# Minibinder substitutions against a Pseudomonadota transposase

The surface covered by the binder combines a helical face of the target, a transposase from Pseudomonadota, with the strand at the end of the target chain. Every structure and effect described here rests on a computed assessment of the interface, not on measurement.

Target sequence: MKVTTIGIDLAKNVFQLHGVNAQGKIVLKKQLRREAMLMFFVNLPPCCIGMEACGCSHYWARKLRSLGHDVKLMAPQFVKPYVKTNKNDEADAEAICEAVMRPNMRFVPVKTEEQQSILAQGLRIKLIVN

Starting binder sequence: DNENDPRVSVIDIVPFEADLYELTLRKGGRIIFLGLISNRRFYAVRRAARRSKRAALRVVRRIRREYWREVNQ

Predicted starting complex, target first:
Amino acid sequence: MKVTTIGIDLAKNVFQLHGVNAQGKIVLKKQLRREAMLMFFVNLPPCCIGMEACGCSHYWARKLRSLGHDVKLMAPQFVKPYVKTNKNDEADAEAICEAVMRPNMRFVPVKTEEQQSILAQGLRIKLIVN
Amino acid sequence: DNENDPRVSVIDIVPFEADLYELTLRKGGRIIFLGLISNRRFYAVRRAARRSKRAALRVVRRIRREYWREVNQ
Repeated sequence: MKVTTIGIDLAKNVFQLHGVNAQGKIVLKKQLRREAMLMFFVNLPPCCIGMEACGCSHYWARKLRSLGHDVKLMAPQFVKPYVKTNKNDEADAEAICEAVMRPNMRFVPVKTEEQQSILAQGLRIKLIVN
Repeated sequence: DNENDPRVSVIDIVPFEADLYELTLRKGGRIIFLGLISNRRFYAVRRAARRSKRAALRVVRRIRREYWREVNQ
């Protein structure tokens, strides 16, 4: 079954993914370190992605959008009612997934790099190998 | 002509945050790896690139295999 909606909990060390198909059936439960996030999503067909609006979520929203995904951020207060009493990364990711699918959910605009005052620094390597 | 040739690979590494770089590997114009790599892996690619472009490609392909295992396991 194809995943259509993913909720991502952006924890410090491990990101929790909860994905459902068009019928709302769970088809994805996965933990990823931040280093593996882009590799996972570059290979994934475009889908809807929900995250809470927080420190690093604007970066991930920009990057996941650049990979073709429909990314939506939600203020934590609007996700909180969907969290079950069991407060863990899996429950948080499930709540985010449920919340992002609600038709009247209010979404937070994704900030640009300029709005976050982020400057690219350091060395670039580009190699063309025949 | 070079970057879209199916036999051509392109390695592109740009700074991301402190201690991290964004690595892109393209083959025939198609992205076949995109990930964040540590300083250690960045310098391993850079060191290999000083020997040859093919040496750098071998290191990048090793990094891709390691990350592919994590994503699928």

The binder has 73 residues, with three strands and two helices. Its starting version cannot be placed reliably on the target. Each mutant is made from the best design so far, and residues belong to the binder unless identified as the target's.

## 1. Leu36Tyr, Ala49Pro and Val71Met

With tyrosine in place of Leu36, proline in place of Ala49 and methionine in place of Val71, predicted affinity falls below that of the starting design. The sites lie in the third strand, first helix and second helix, respectively. Neither design has a dependable pose, so contacts cannot explain the result. Proline may disrupt the helix, but its effect is not isolated.

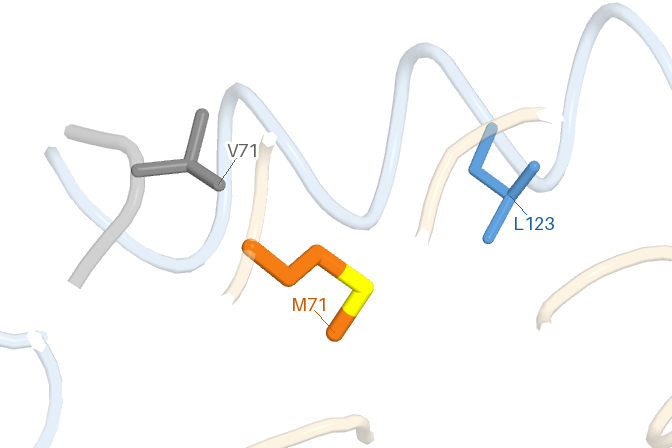
Methionine (orange) in place of Val71 (gray) near target Leu123 (blue), with the old binder laid onto the new pose. Here and below, any dashes link polar atoms that lie close in one sampled model; only those that persist from model to model count as bonds in the text.

## 2. Val8Thr

The mutant with threonine in place of Val8 is expected to bind about as well as the starting design. The substitution adds a hydroxyl to a loop residue while preserving its size and branching. The binder's placement remains uncertain, and the starting design is retained.

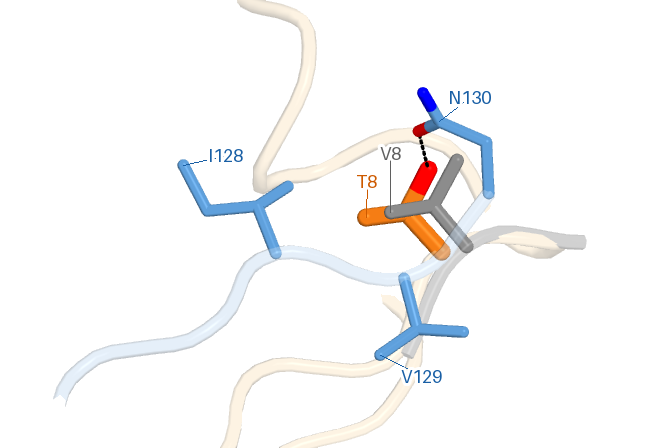
Threonine in place of Val8, with target Ile128, Val129 and Asn130.

## 3. Val8Thr, Leu34Ile and Lys53Arg

When threonine in place of Val8, isoleucine in place of Leu34 and arginine in place of Lys53 are introduced together, predicted binding improves. A defined pose now emerges, in which Thr8 hydrogen-bonds to target Asn130. Ile34, in the third strand, rests against the hydrophobic target residues Leu38 and Val42 and shares a backbone hydrogen bond with target Met39. From the second helix, Arg53 hydrogen-bonds to the backbone of target Ile128 and lies against target Val129.

The substitutions thus reach both the helical face and the terminal strand. Thr8 alone makes little difference, which suggests that at least one of the others is needed. All three are carried forward.

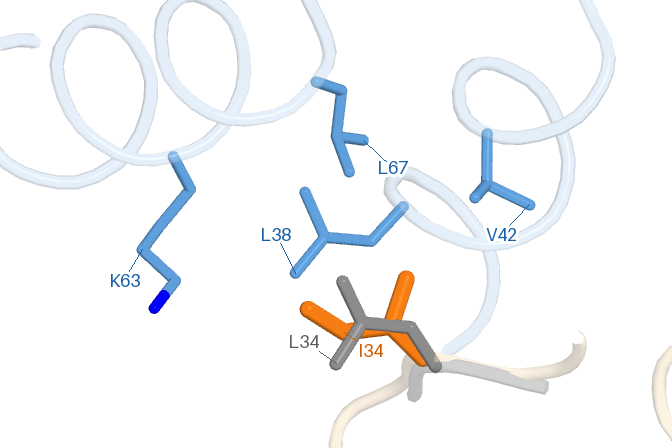
Isoleucine in place of Leu34, with target Leu38, Val42, Lys63 and Leu67.

## 4. Trp68Ser

Carrying serine in place of Trp68, the binder forms a weaker predicted interaction than the best design so far. Trp68, in the second helix, lies against target Met39, whose flexible, sulfur-containing side chain pairs well with aromatic rings. Small, polar serine probably cannot supply that surface, and the pose becomes uncertain.

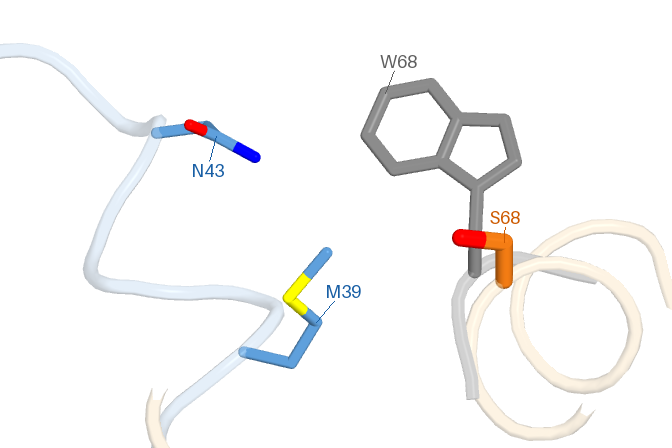
Serine in place of Trp68, laid onto the earlier design's pose, with target Met39 and Asn43.

## 5. Leu36His

Here the substitution is histidine in place of Leu36, and modelled binding worsens. Leu36, in the third strand, contacts target Glu35 and Trp60 and forms a backbone hydrogen bond with that glutamate. The mutant has no reliable placement. Histidine could make the same backbone bond, so the likelier problem is a flat, polar ring where a branched hydrocarbon fits.

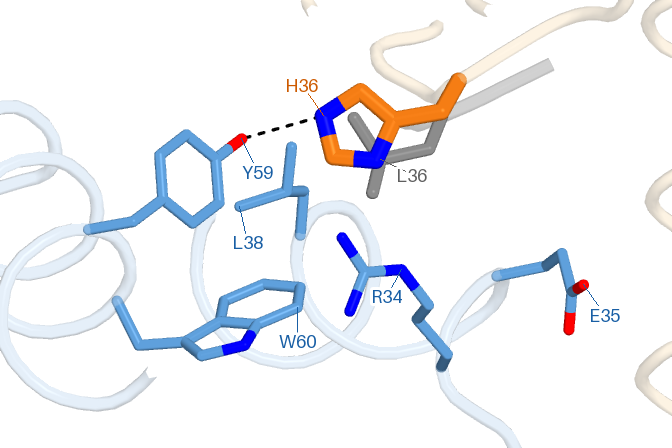
Histidine in place of Leu36, with target Arg34, Glu35, Leu38, Tyr59 and Trp60.

## 6. Pro15Tyr

With tyrosine in place of Pro15, affinity is expected to decrease. Pro15, in the first strand, nestles against the target loop of Gln121, Gly122 and Leu123. A compact, rigid ring may suit this close approach better than a long aromatic side chain, with which the binder no longer settles in a clear position.

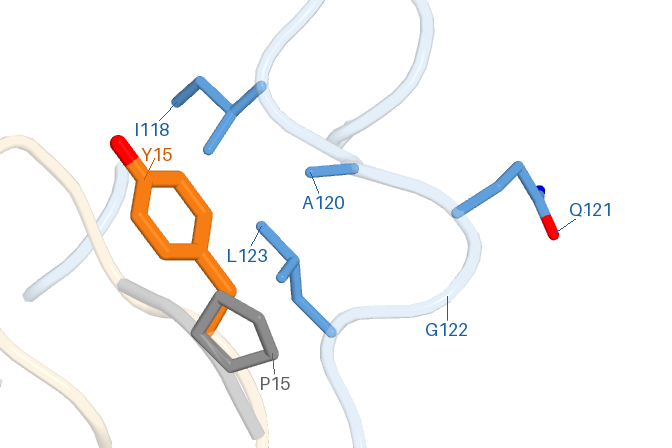
Tyrosine in place of Pro15, with target Ile118, Ala120, Gln121, Gly122 and Leu123.

## 7. Phe33Tyr

The mutant with tyrosine in place of Phe33 is predicted to bind less tightly than the best design so far. Phe33 meets target Met39 from the third strand. Tyrosine adds only a hydroxyl, yet the defined pose is lost, perhaps because a polar group is costly to bury in this nonpolar contact.

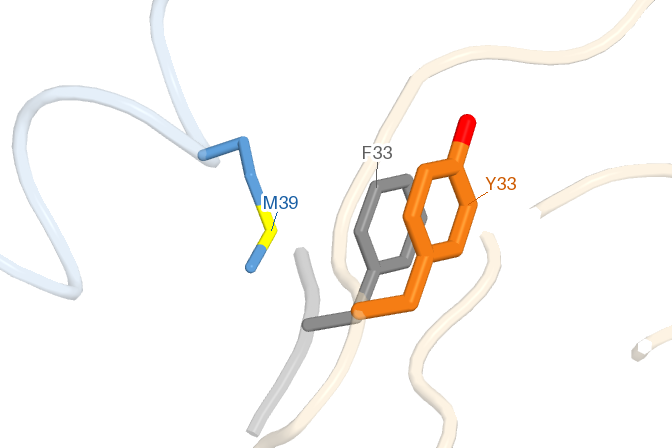
Tyrosine in place of Phe33, with target Met39.

## 8. Arg53Ser

When serine is introduced in place of Arg53, computed binding weakens. Arginine spans the distance from the second helix to the backbone of target Ile128 and also touches target Val129. Serine is presumably too short for either role, and the mutant cannot be placed with confidence. Arg53 stays.

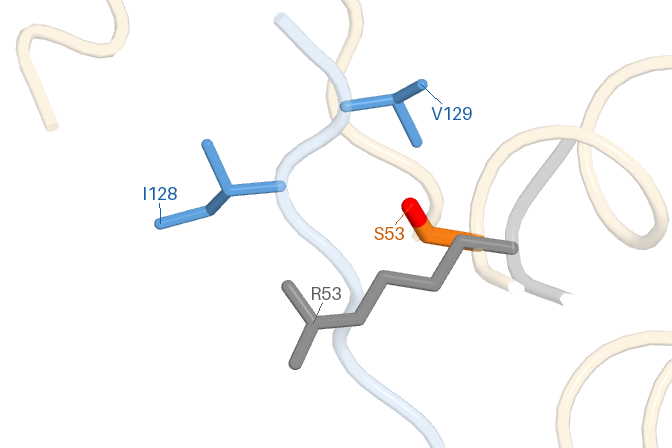
Serine in place of Arg53, with target Ile128 and Val129.

## 9. Glu3Asp

Carrying aspartate in place of Glu3, the binder forms a far stronger predicted interaction than the best design so far. Glu3, in the opening loop, makes a salt bridge with target Lys126 and leans on target Ile128. Aspartate has the same charge but is shorter, and here it only grazes that isoleucine.

Elsewhere, Glu22 gains contact with target Lys63, and Ile31 with target Leu67. Packing is lost between Ile34 and target Val42, Tyr67 and target Glu35, and Glu70 and target Arg33. The local contacts do not explain the gain, which may reflect a better seating on the helical face. Asp3 is carried forward.

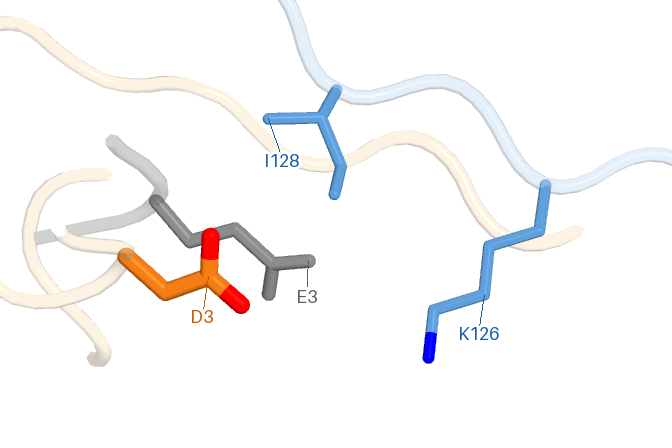
Aspartate in place of Glu3, with target Lys126 and Ile128.

## 10. Ser9Val, Tyr67His and Val71Ala

This mutant has valine in place of Ser9, histidine in place of Tyr67 and alanine in place of Val71, and predicted binding worsens greatly. Before the change, Tyr67 touches target Ala36, while Val71 sits among target Leu32, Ala36, Met39 and Phe40 and hydrogen-bonds through its backbone to target Lys30. Neither replacement in this second helix keeps a consistent contact.

The pose also shifts along the first strand. Ser9 pairs with the backbone of target Val129, whereas Val9 pairs with target Leu127 and rests against both. Arg7 now pairs with target Val129 and Asp3 gains a salt bridge to target Lys126, but Ile11 loses target Leu127 and Thr8 loses its bond to target Asn130. Both the slipped strand pairing and the lost helix contacts may contribute.

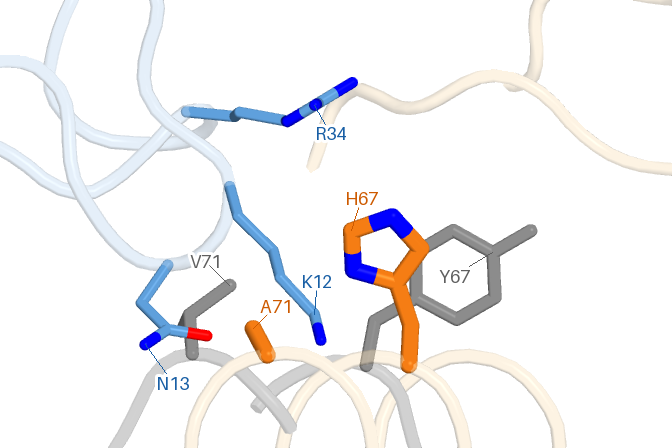
Alanine in place of Val71 and histidine in place of Tyr67, with target Lys12, Asn13 and Arg34 and the old binder laid onto the new pose.

## 11. Val10Glu

With glutamate in place of Val10, affinity is expected to drop sharply. Val10, in the first strand, lies against target Lys126. Although glutamate could in principle pair with that lysine, no dependable pose results. Valine's preference for strands and its nonpolar surface probably matter more here than an opposite charge.

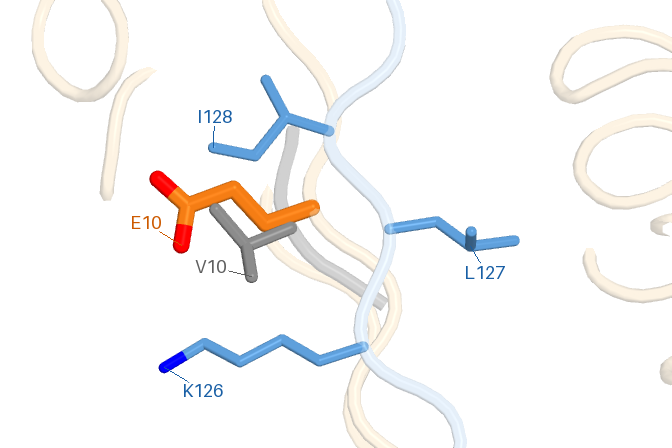
Glutamate in place of Val10, with target Lys126, Leu127 and Ile128.

## 12. Tyr67His

The mutant with only histidine in place of Tyr67 is predicted to bind far less tightly than the best design so far. Tyrosine covers target Ala36, which the smaller, more polar ring may do poorly, and the binder's position becomes unresolved. This substitution alone could therefore account for a large loss in mutant 10, though the other two there are not shown to be harmless.

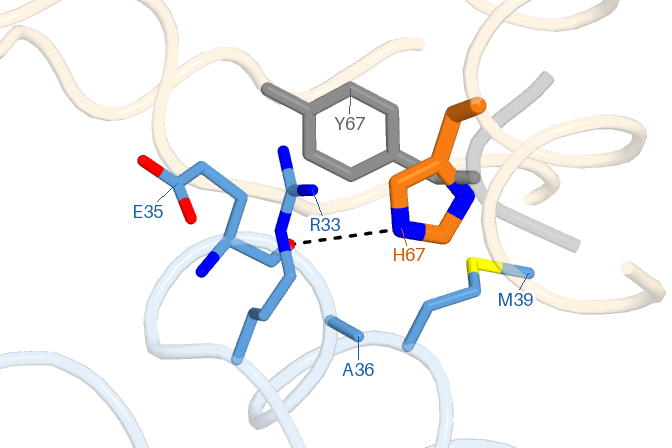
Histidine in place of Tyr67, with target Arg33, Glu35, Ala36 and Met39.

## 13. Trp68Tyr

When tyrosine is introduced in place of Trp68, modelled binding is greatly weakened. The mutant keeps an aromatic ring at the position facing target Met39 but has no well-defined pose. Since serine also fares worse, the site appears to need the size and shape of tryptophan's double ring.

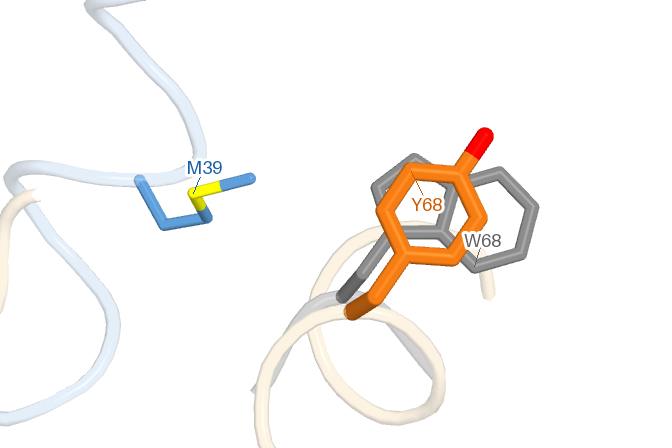
Tyrosine in place of Trp68, with target Met39.

## 14. Ile11Phe, Phe42His and Glu70Asn

Carrying phenylalanine in place of Ile11, histidine in place of Phe42 and asparagine in place of Glu70, the binder forms a much weaker predicted interaction. Ile11, in the first strand, meets target Leu127 through both backbone pairing and packing. Phe42, in the first helix, covers target Leu123 and Ile125, and Glu70, in the second, forms a salt bridge with target Arg33.

The substitutions add bulk to the paired strand, make a hydrophobic contact more polar and remove a charge. Any of these might explain why the pose is lost.

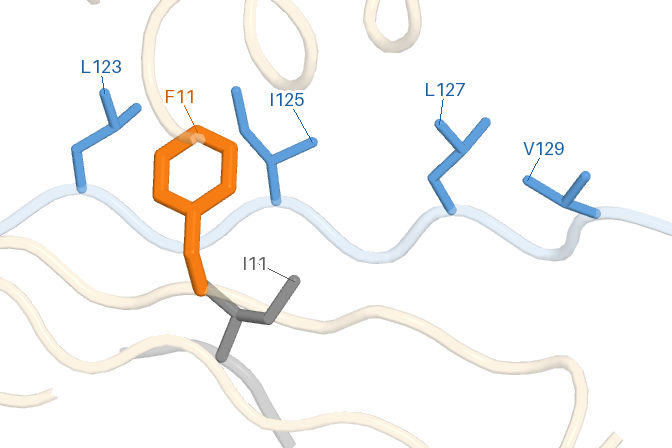
Phenylalanine in place of Ile11, with target Leu123, Ile125, Leu127 and Val129.

## 15. Arg64Pro

Here the substitution is proline in place of Arg64, and computed binding is far worse. Arg64 only brushes target Met39, so little direct contact is at stake, yet the placement becomes unreliable. Proline lacks the backbone hydrogen that a helix needs and probably distorts the segment presenting Tyr67, Trp68 and Val71.

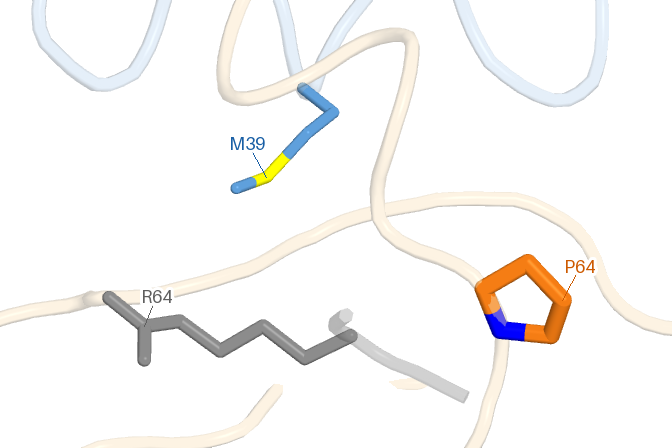
Proline in place of Arg64, laid onto the earlier design's pose, with target Met39.

## 16. Phe16Met

With methionine in place of Phe16, predicted affinity falls steeply. Both side chains reach target Tyr59 from the first strand. However, Glu22 loses its hydrogen bond to that tyrosine and its packing against target Lys63, and Ile31 leaves target Leu67. Contacts appear between Pro15 and target Arg124, Ile34 and target Val42, and Tyr67 and target Glu35.

This reverses much of the rearrangement in mutant 9, suggesting that the rigid phenyl ring helps hold the more favorable seating.

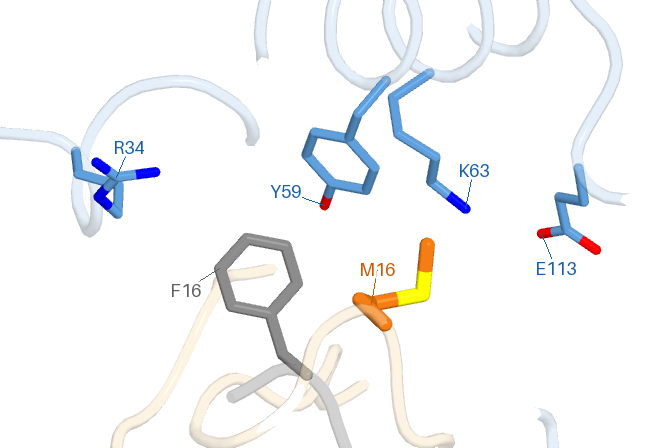
Methionine in place of Phe16, with target Arg34, Tyr59, Lys63 and Glu113.

## 17. Ala49Thr

The mutant with threonine in place of Ala49 is expected to bind far less tightly than the best design so far. Ala49, in the first helix, makes only glancing contact with target Leu127, and threonine leaves the pose undetermined. Its branched side chain may crowd the site or destabilize the helix.

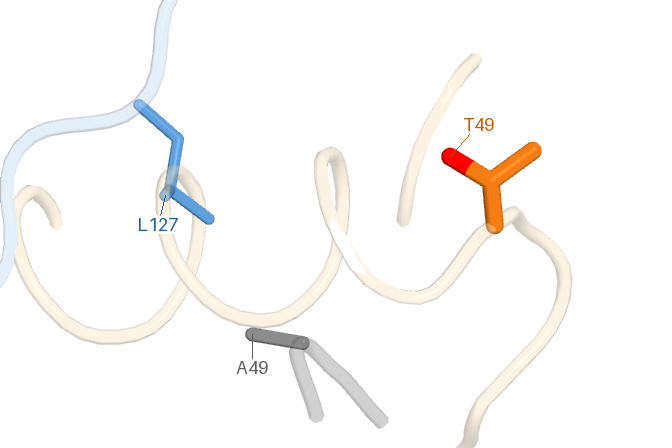
Threonine in place of Ala49, laid onto the earlier design's pose, with target Leu127.

## 18. Leu20His

When histidine is introduced in place of Leu20, predicted binding improves greatly. Leu20, in the second strand, scarcely reaches the charged target residues Arg34 and Glu35. Histidine lies against that glutamate and hydrogen-bonds to it, so the gain plausibly comes from giving a charged group a polar partner. His20 is kept.

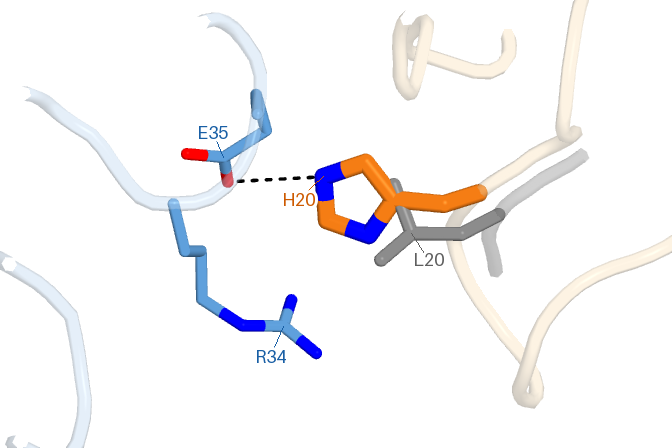
Histidine in place of Leu20, with target Arg34 and Glu35.

## What the target wants from a binder

The best design overall is mutant 18, which is predicted to bind far better than the start. It carries aspartate in place of Glu3, threonine in place of Val8, histidine in place of Leu20, isoleucine in place of Leu34 and arginine in place of Lys53.

Final binder sequence: DNDNDPRTSVIDIVPFEADHYELTLRKGGRIIFIGLISNRRFYAVRRAARRSRRAALRVVRRIRREYWREVNQ

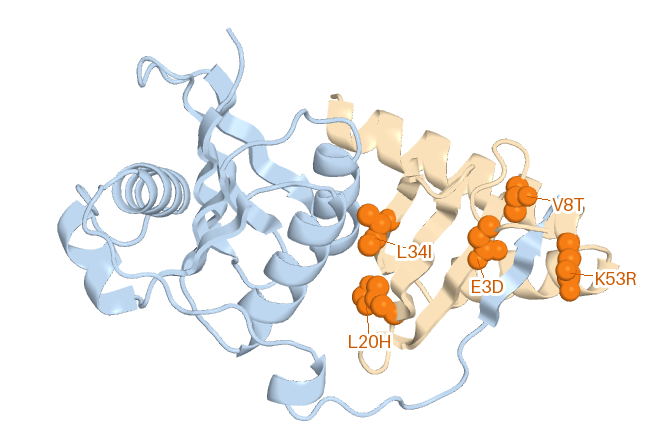
The final complex, with the target pale blue, the binder pale orange and the side chains that differ from the start as orange spheres.

Along the target's terminal strand, the predictions favor backbone pairing of Ser9, Ile11 and Ile13 with target Val129, Leu127 and Ile125, respectively. Nonpolar Val10, Pro15 and Phe42 support this pairing, with hydrogen bonds from Thr8 and the long Arg53. In the final model, the short acidic residues Asp3 and Asp12 form salt bridges with target Lys126 and Arg124.

On the helical face, they favor a hydrophobic enclosure for target Met39, built from aromatic Phe33, Tyr67 and Trp68 and branched Ile34 and Val71. Leu36 suits target Trp60, and Phe16 suits target Tyr59. The charged target residues nearby take polar partners: His20 for target Glu35, Glu22 for target Lys63 and Glu70 for target Arg33.

The predictions disfavor smaller or more polar replacements at the hydrophobic contacts, even the added hydroxyl at binder position 33. They also argue against methionine at 16, a short side chain at 53, extra bulk at 15 or 49, and proline within the helices.